# A minibinder for the CTCK domain of chicken Cerberus

The target is the C-terminal cystine knot (CTCK) domain of Cerberus from Gallus gallus. Its binding site is formed almost entirely by β-strands, which present backbone groups, hydrophobic side chains and several lysines.

Target sequence: CRTLPFSQSVAHESCEKVIVQNNLCFGKCSSFHVPGPDDRLYTFCSKCLPTKFSMKHLDLNCTSSVPVVKKVMIVEECNCETQKIE

Starting 75-residue binder: GTLDVQLLAIEVEEDGSVEIAYYDQEEEATRAELRRAGERIVRWVSRNFPSFRGRDATVIALHKGRAYRFALFIN

Predicted complex (target, then binder):
Amino acid sequence: CRTLPFSQSVAHESCEKVIVQNNLCFGKCSSFHVPGPDDRLYTFCSKCLPTKFSMKHLDLNCTSSVPVVKKVMIVEECNCETQKIE
Amino acid sequence: GTLDVQLLAIEVEEDGSVEIAYYDQEEEATRAELRRAGERIVRWVSRNFPSFRGRDATVIALHKGRAYRFALFIN
């Protein structure tokens, strides 16, 4: 489970498209099944998810005089996060 | 390639299927719009990860604190 770079397009109607360099989380995490005290099978699933990120504000260049600001989450770190699934 | 949504994660499952999560920050989105964005993501994955072609995909749209799941196919 690691960061993988990709180019993200941020668009708004009547505004110039902006390309942002971002990361996605890529990989594989483990899942396992254990019997519980009631003989039910409990599933624990790790998911490859962002664990550190920041927000970037983009000022878009638009044909109208009204400014448009888009917020983009920039992924900085990814890790396997364990979640219980039934 | 260039993608028009916030792609968060691509995870390969033990059965060889692919789980894909994306974040949608639009104030309004219908389930149909979320599915169409998932279809654009699958096409992007097909172009950028050719080894995933032929695999089933579960696309998870995260929108306003809810998760929407779509069963799609990577062509």
């Amino acid at each position: 489970c690691r960061t993988l770079p990709f180019s993200q397009s941020v668009a708004h109607e009547s505004c110039e498209k902006v390309i942002v360099q971002n990361n996605l989380c890529f990989g594989k995490c483990s899942s396992f099944h254990v019997p519980g005290p009631d003989d039910r099978l409990y599933t624990f699933c790790s998911k490859c998810l962002p664990t550190k990120f920041s927000m970037k504000h983009l000022d878009l260049n638009c044909t109208s005089s009204v400014p448009v600001v888009k917020k983009v989450m920039i992924v900085e770190e990814c890790n396997c996060e364990t979640q219980k699934i039934e | 390639g260039t993608l028009d949504v916030q792609l968060l994660a691509i995870e390969v499952e033990e059965d060889g299927s692919v789980e894909i999560a994306y974040y949608d920050q639009e104030e309004e989105a219908t389930r149909a719009e979320l599915r169409r964005a998932g279809e654009r993501i699958v096409r992007w994955v097909s172009r950028n990860f050719p080894s995933f072609r032929g695999r089933d995909a579960t696309v998870i749209a995260l929108h306003k604190g809810r998760a929407y799941r779509f069963a799609l196919f990577i062509n």

All structures and effects on binding described here are computed, not measured. Each trial alters the working design, the best variant so far, and is compared with it.

## Trial 1: D4Q and I10F

Binder loop residue Asp4 grazes target Ser9. Ile10, in the binder's first strand, packs against target Leu24 and Phe26 and forms backbone hydrogen bonds with Cys25 and Gly27. The variant is predicted to bind far less strongly and is dropped. No reliable bound arrangement emerges, so crowding by the new ring is only a conjecture.

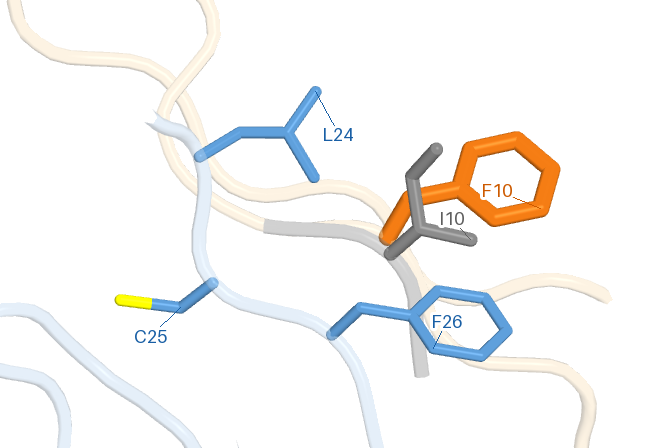
I10F beside target Leu24, Cys25 and Phe26, with the old side chain gray, the new one orange and the target's residues blue. Dashes in these pictures mark polar contacts in a single prediction; only those that persist from model to model count as bonds in the text.

## Trial 2: I10V and Q25L

Binder Ile10 rests on target Leu24 and Phe26, while binder loop residue Gln25 skims target Met55, Lys71 and Met73. Together, the mutations compromise predicted affinity and are set aside. Val10 loses target Leu24, and binder Leu3 loses its hold on target Phe6, Ser7 and Ser9. These losses may outweigh gains elsewhere.

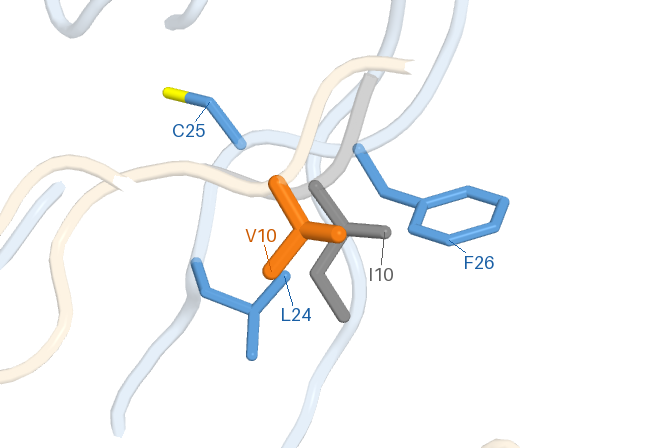
I10V with target Leu24, Cys25 and Phe26.

## Trial 3: A21R and Q25L

Ala21, in the binder's second strand, has no stable target contact, and Gln25 only brushes the patch around target Lys71. Predicted affinity increases, and the variant becomes the working design. Leu25 packs against target Lys71, whereas Arg21 lies near the like charge of target Lys47. Better packing is a plausible cause, but Q25L also appears in the weaker trial 2 variant, and neither mutation is tested alone.

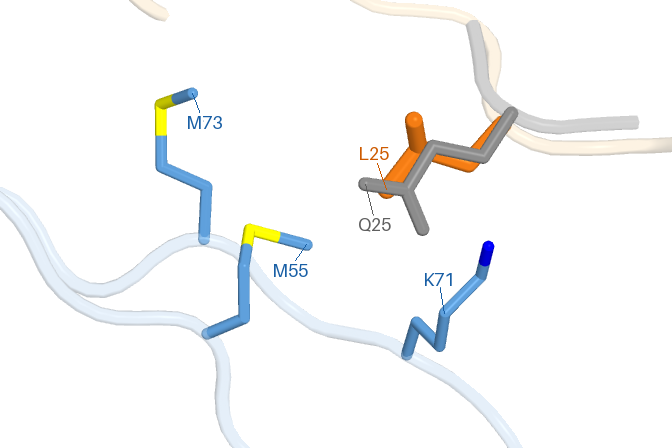
Q25L with target Met55, Lys71 and Met73.

## Trial 4: I10V and V12E

Binder Ile10 contacts target Leu24 and Phe26, and its strand neighbour Val12 pairs with the backbone of target Gly27. The variant is expected to bind less strongly and is not kept. These contacts survive and Glu12 reaches target Lys28. The cost may lie elsewhere, as binder Gln6 loses a hydrogen bond to target Gln8 and binder Leu25 leaves target Lys71.

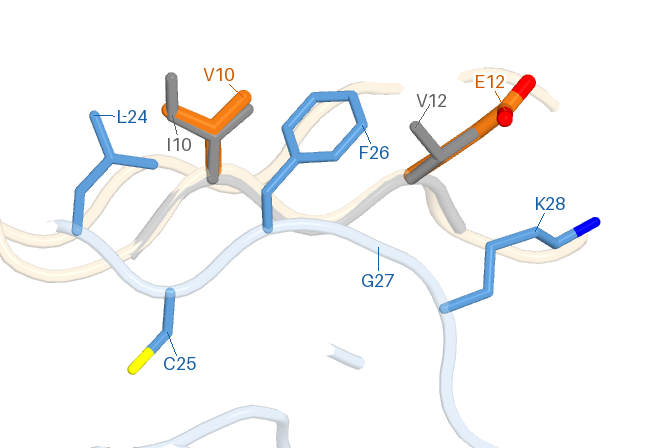
I10V and V12E with target Leu24 through Lys28.

## Trial 5: V12E and A71P

Binder Val12 bonds to target Gly27, while Ala71, in the binder's fourth strand, makes no lasting contact. The mutations conserve modelled affinity, and the working design stands. Pro71 stays off the interface and Glu12 meets target Lys28. New salt bridges to target Lys47 and Lys70 may offset the lost contacts of binder Leu3.

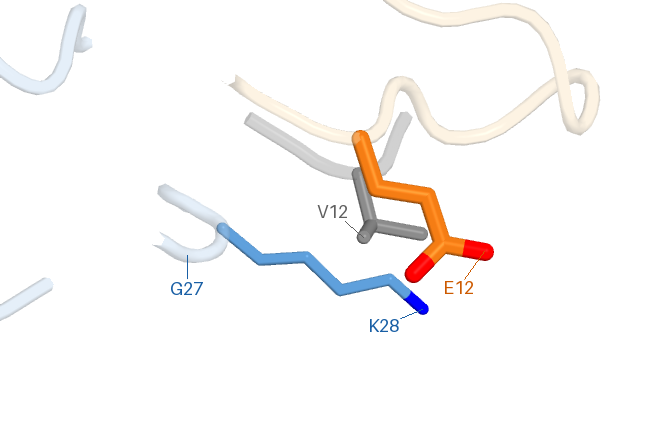
V12E with target Gly27 and Lys28.

## Trial 6: Q6N and A9S

Binder loop residue Gln6 hydrogen-bonds to target Gln8 and the backbone of Met73, against which it also packs. Ala9, in the binder's first strand, lightly touches target Cys25 and Cys48. Computed affinity increases greatly, and both mutations are carried forward.

Asn6 keeps only the bond to target Gln8, Ser9 packs against target Cys25, and binder Tyr23 now bonds to the target Met73 backbone. The shorter amide and the small serine may let the chains fit more closely, though their contributions cannot be separated.

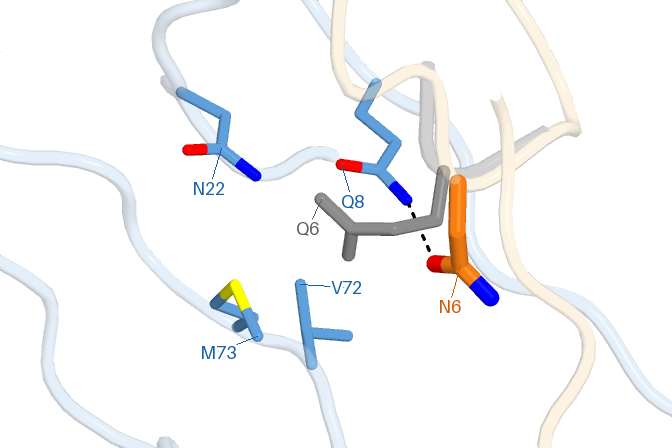
Q6N with target Gln8, Asn22, Val72 and Met73.

## Trial 7: T2V and V12N

Binder Thr2, in the N-terminal loop, leans on target Ser7, and binder Val12 pairs with target Gly27. Predicted binding is weaker, so the variant is discarded. Val2 adds contact with target Ser9, and Asn12 preserves the pairing. Binder Asn6 shifts its hydrogen bond from target Gln8 to Met73, and binder Tyr23 loses its own. These exchanges do not clearly explain the decline.

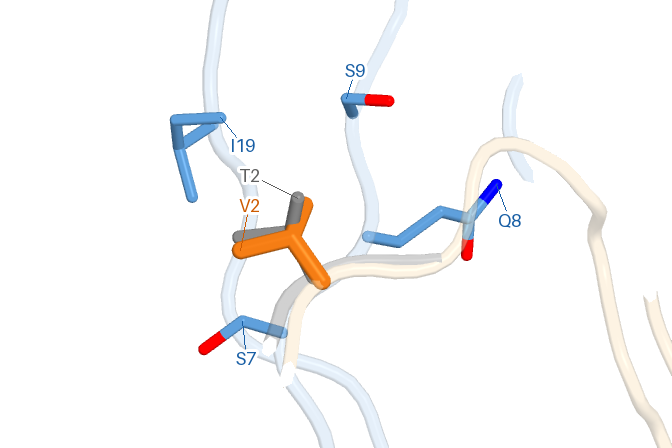
T2V with target Ser7, Gln8, Ser9 and Ile19.

## Trial 8: E11N and Y23L

Glu11, in the binder's first strand, lies against target Lys47 and Cys48 and bonds to the latter's backbone. Tyr23, in the second strand, both packs against and hydrogen-bonds to target Met73. The mutations slightly improve predicted affinity and join the working design.

Asn11 retains target Cys48, Leu23 retains the packing against target Met73, and binder Asn6 takes over the Met73 backbone bond. Binder Arg21 no longer sits close to target Lys47, so reduced repulsion may contribute.

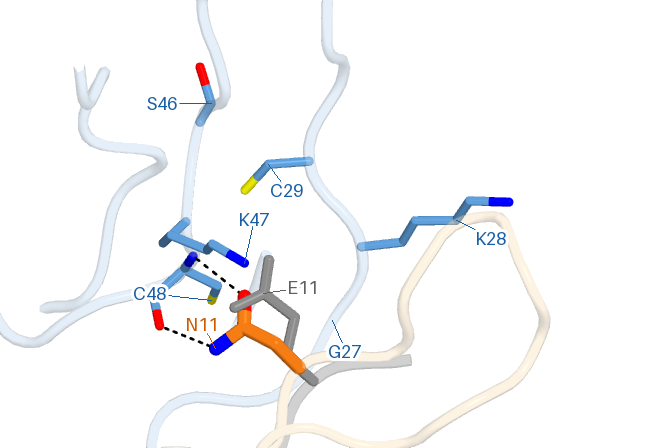
E11N with target Gly27, Cys29, Lys47 and Cys48.

## Trial 9: V5N and V12E

Binder loop residue Val5 grazes target Phe6 and Gln8, while binder Val12 bonds to target Gly27. Modelled affinity decreases slightly, and neither mutation is kept. Both new residues make much the same contacts as the old, leaving the small loss unexplained.

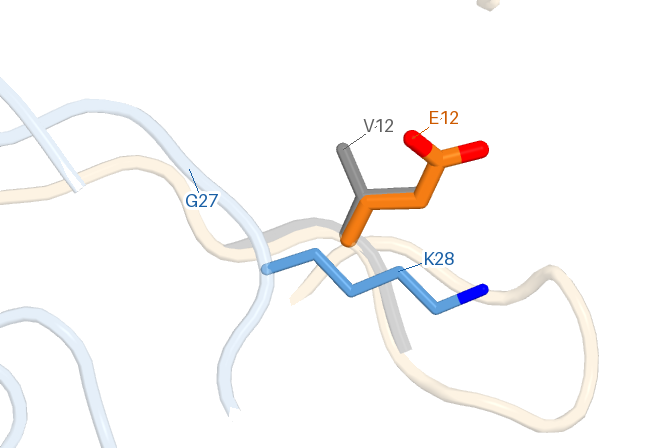
V12E with target Gly27 and Lys28.

## Trial 10: T2W and N6V

Binder Thr2 touches target Ser7. Binder Asn6 nestles against target Gln8 and Met73, bonding to the Met73 backbone. The variant is predicted to bind far less strongly and is dropped. Trp2 spreads onto target Ser9 and Ile19, but Val6 makes only faint contacts, and the binder's first strand loses its bonds to target Gly27. Valine's side chain cannot form hydrogen bonds, which may loosen the loop, although the bulky tryptophan could also contribute.

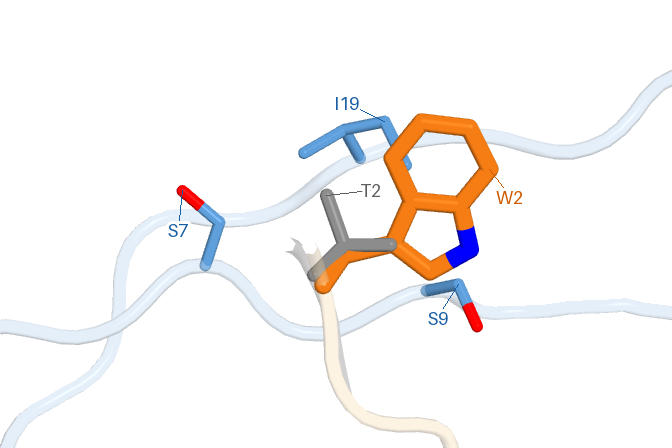
T2W with target Ser7, Ser9 and Ile19.

## Trial 11: L7F and L8Y

Binder loop residue Leu7 packs against target Phe6 and Leu24, and Leu8, in the binder's first strand, pairs with target Cys25. The mutations compromise computed affinity and are set aside. Tyr8 keeps the pairing and reaches target Pro50 and Met73, but Phe7 loses target Phe6 and binder Ser9 loses target Cys25. The larger rings may disturb a close fit.

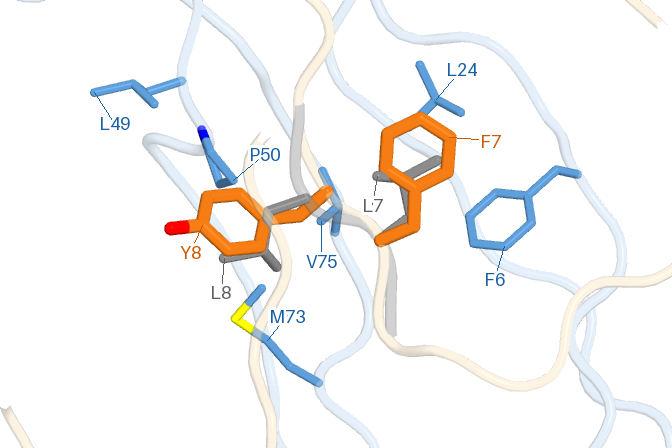
L8Y and L7F with target Phe6, Leu24, Pro50 and Met73.

## Trial 12: I10V and V12E

Binder Ile10 still rests on target Leu24 and Phe26, and binder Val12 still pairs with target Gly27. Predicted affinity is maintained, and the working design stays. Packing and pairing persist, and binder Glu14 gains a bond to the backbone of target Ser31. The contrast with trial 4 suggests that this pair's cost depends on the surrounding interface.

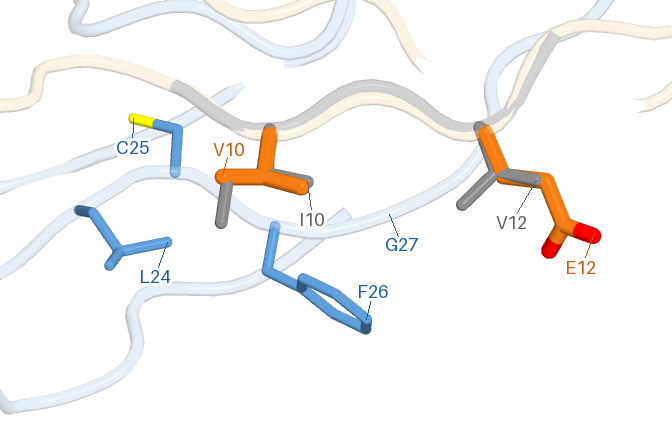
I10V and V12E with target Leu24 through Gly27.

## Trial 13: T2M and N11M

Binder Thr2 contacts target Ser7, and binder Asn11 bonds to the backbone of target Cys48. The variant is expected to bind about as strongly and is not adopted. Met2 adds target Ile19, while Met11 lies against target Cys29, Lys47 and Cys48. Broader packing may compensate for the lost hydrogen bond.

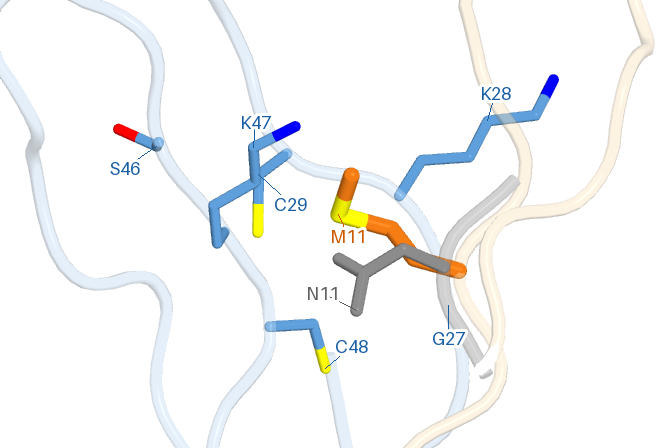
N11M with target Cys29, Lys47 and Cys48.

## Trial 14: I10V and F73R

Binder Ile10 covers target Leu24 and Phe26, whereas Phe73, in the binder's fourth strand, has no persistent target contact. The mutations conserve predicted affinity, leaving the working design unchanged. Val10 reproduces the isoleucine's contacts and Arg73 remains outside the interface, which probably explains the tolerance.

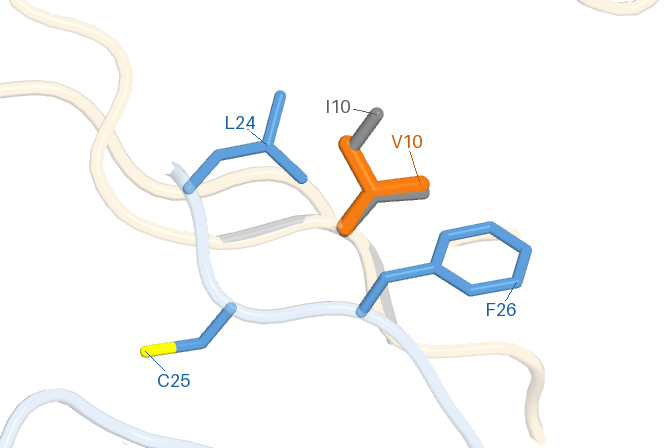
I10V with target Leu24, Cys25 and Phe26.

## Trial 15: I10V and E14D

Binder Ile10 sits on target Leu24 and Phe26, and binder loop residue Glu14 skims target Lys28 and Ser31. Computed affinity is maintained, and neither mutation is retained. Val10 again keeps its contacts, and Asp14 forms a salt bridge with target Lys28. Such peripheral ion pairs may add little because water competes for both charges.

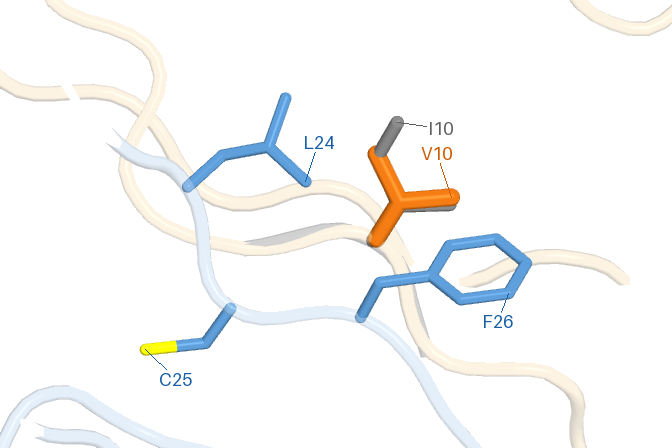
I10V beside target Leu24, Cys25 and Phe26.

## Trial 16: N6P and N11S

Binder Asn6 and Asn11 bond to the backbones of target Met73 and Cys48, respectively. Predicted binding is far weaker, and the variant is discarded. Both bonds vanish, leaving Pro6 and Ser11 with only glancing contacts. Proline lacks a hydrogen-bond donor and restricts the loop, while serine may be too short to offer the compensating packing seen with Met11.

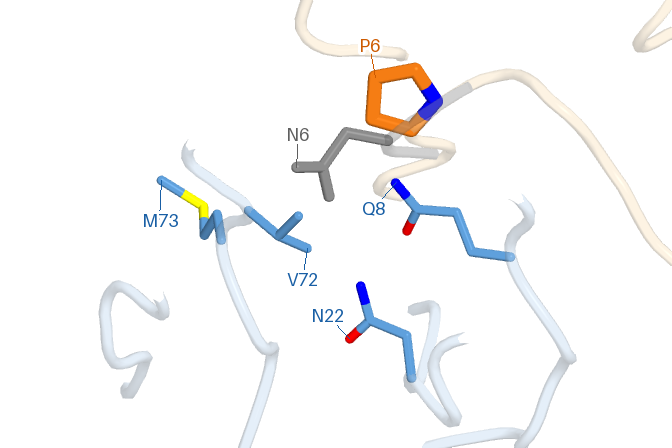
N6P with target Gln8, Asn22, Val72 and Met73.

## Trial 17: E14R and L25Y

Binder Glu14 brushes target Lys28 and Ser31, and binder Leu25 packs against target Met55, Lys71 and Val72. The mutations conserve modelled affinity and are not carried forward. Arg14 remains marginal. Tyr25 extends to target Met73 as binder Asn6 loses its packing there, apparently an even exchange.

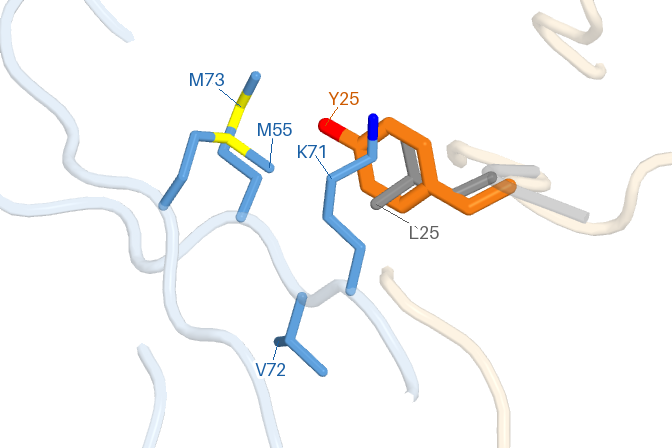
L25Y with target Met55, Lys71, Val72 and Met73.

## Trial 18: T2Y and E26Y

Binder Thr2 meets target Ser7, and binder loop residue Glu26 forms a salt bridge with target Lys70. Predicted affinity holds level, and the working design stands. Tyr2 adds target Ile19, while Tyr26 gives up the bridge. Either that bridge matters little or the added packing balances its loss.

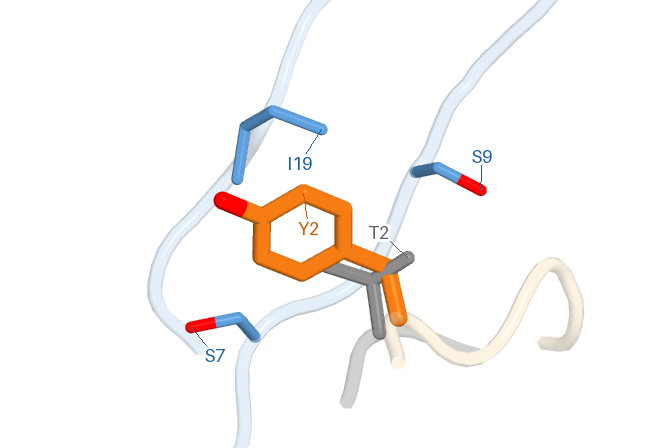
T2Y with target Ser7, Ser9 and Ile19.

## Trial 19: N6W and L7M

Binder Asn6 engages target Gln8 and Met73, and binder Leu7 rests on target Phe6 and Leu24. The variant is predicted to bind far less strongly and is dropped. Trp6 lies against target Met55 and Lys71 through Met73 without the backbone bond, and Met7 moves to target Pro50 and Met73. Binder Ile10 also loses target Leu24. The loop seems to rearrange at the expense of the hydrophobic patch.

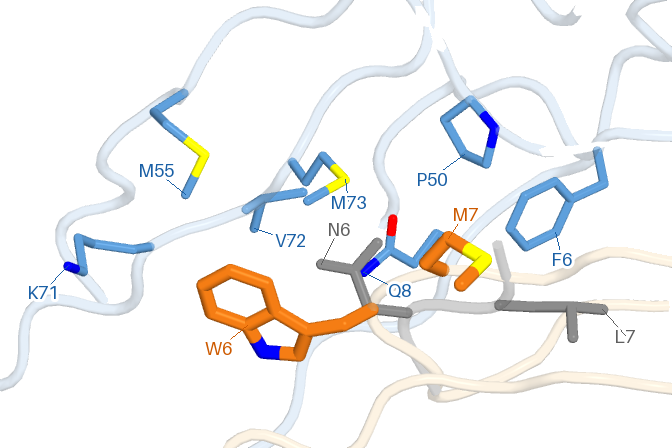
N6W and L7M with target Phe6, Gln8, Pro50, Met55 and Met73.

## The resulting design

The best design overall comes from trial 8 and carries Q6N, A9S, E11N, A21R, Y23L and Q25L. It is predicted to bind far better than the start, with a confidently modelled interface.

Final sequence: GTLDVNLLSINVEEDGSVEIRYLDLEEEATRAELRRAGERIVRWVSRNFPSFRGRDATVIALHKGRAYRFALFIN

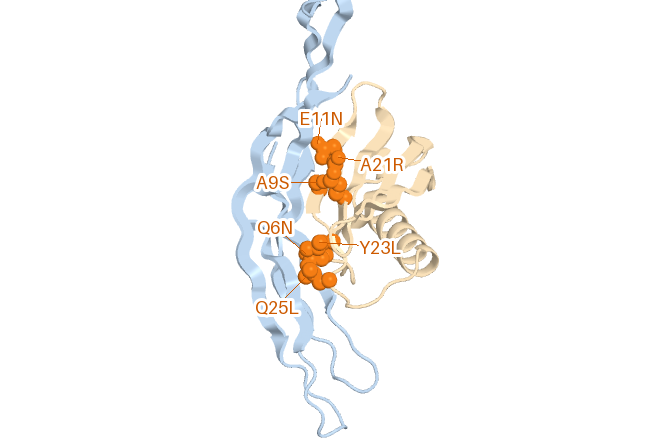
The final complex, with the target pale blue, the binder pale orange and side chains that differ from the start as orange spheres.

## What this target wants from a binder

The predictions favor a strand whose backbone, at binder positions 8, 10 and 12, pairs with target Cys25 and Gly27. Beside it, binder Leu3, Leu7, Ile10, Trp44, Phe49 and Phe52 cover the hydrophobic patch of target Leu4, Phe6, Leu24 and Phe26. Position 10 suits a branched aliphatic residue: isoleucine serves throughout, while valine variants keep pace only in the improved interface.

The favored binder also has a short amide at position 6 that bonds to the target Met73 backbone, a small residue at 9, and a side chain at 11 that bonds to or packs around target Cys48. Leucines at 23 and 25 cover target Met55 and Lys71 through Met73, with tyrosine tolerated at 25, and binder Arg21 lies against target Leu49. Binder Glu13 and Glu19 pair with target Lys47, and binder Glu26 with target Lys70, though further salt bridges bring no evident predicted gain.

The predictions disfavor variants with valine, proline or tryptophan at 6, phenylalanine at 10, or aromatic rings at both 7 and 8. Each warning rests on paired mutations, but together they suggest that added bulk does not repay the loss of hydrogen bonds to the target backbone or of close packing against its hydrophobic patch.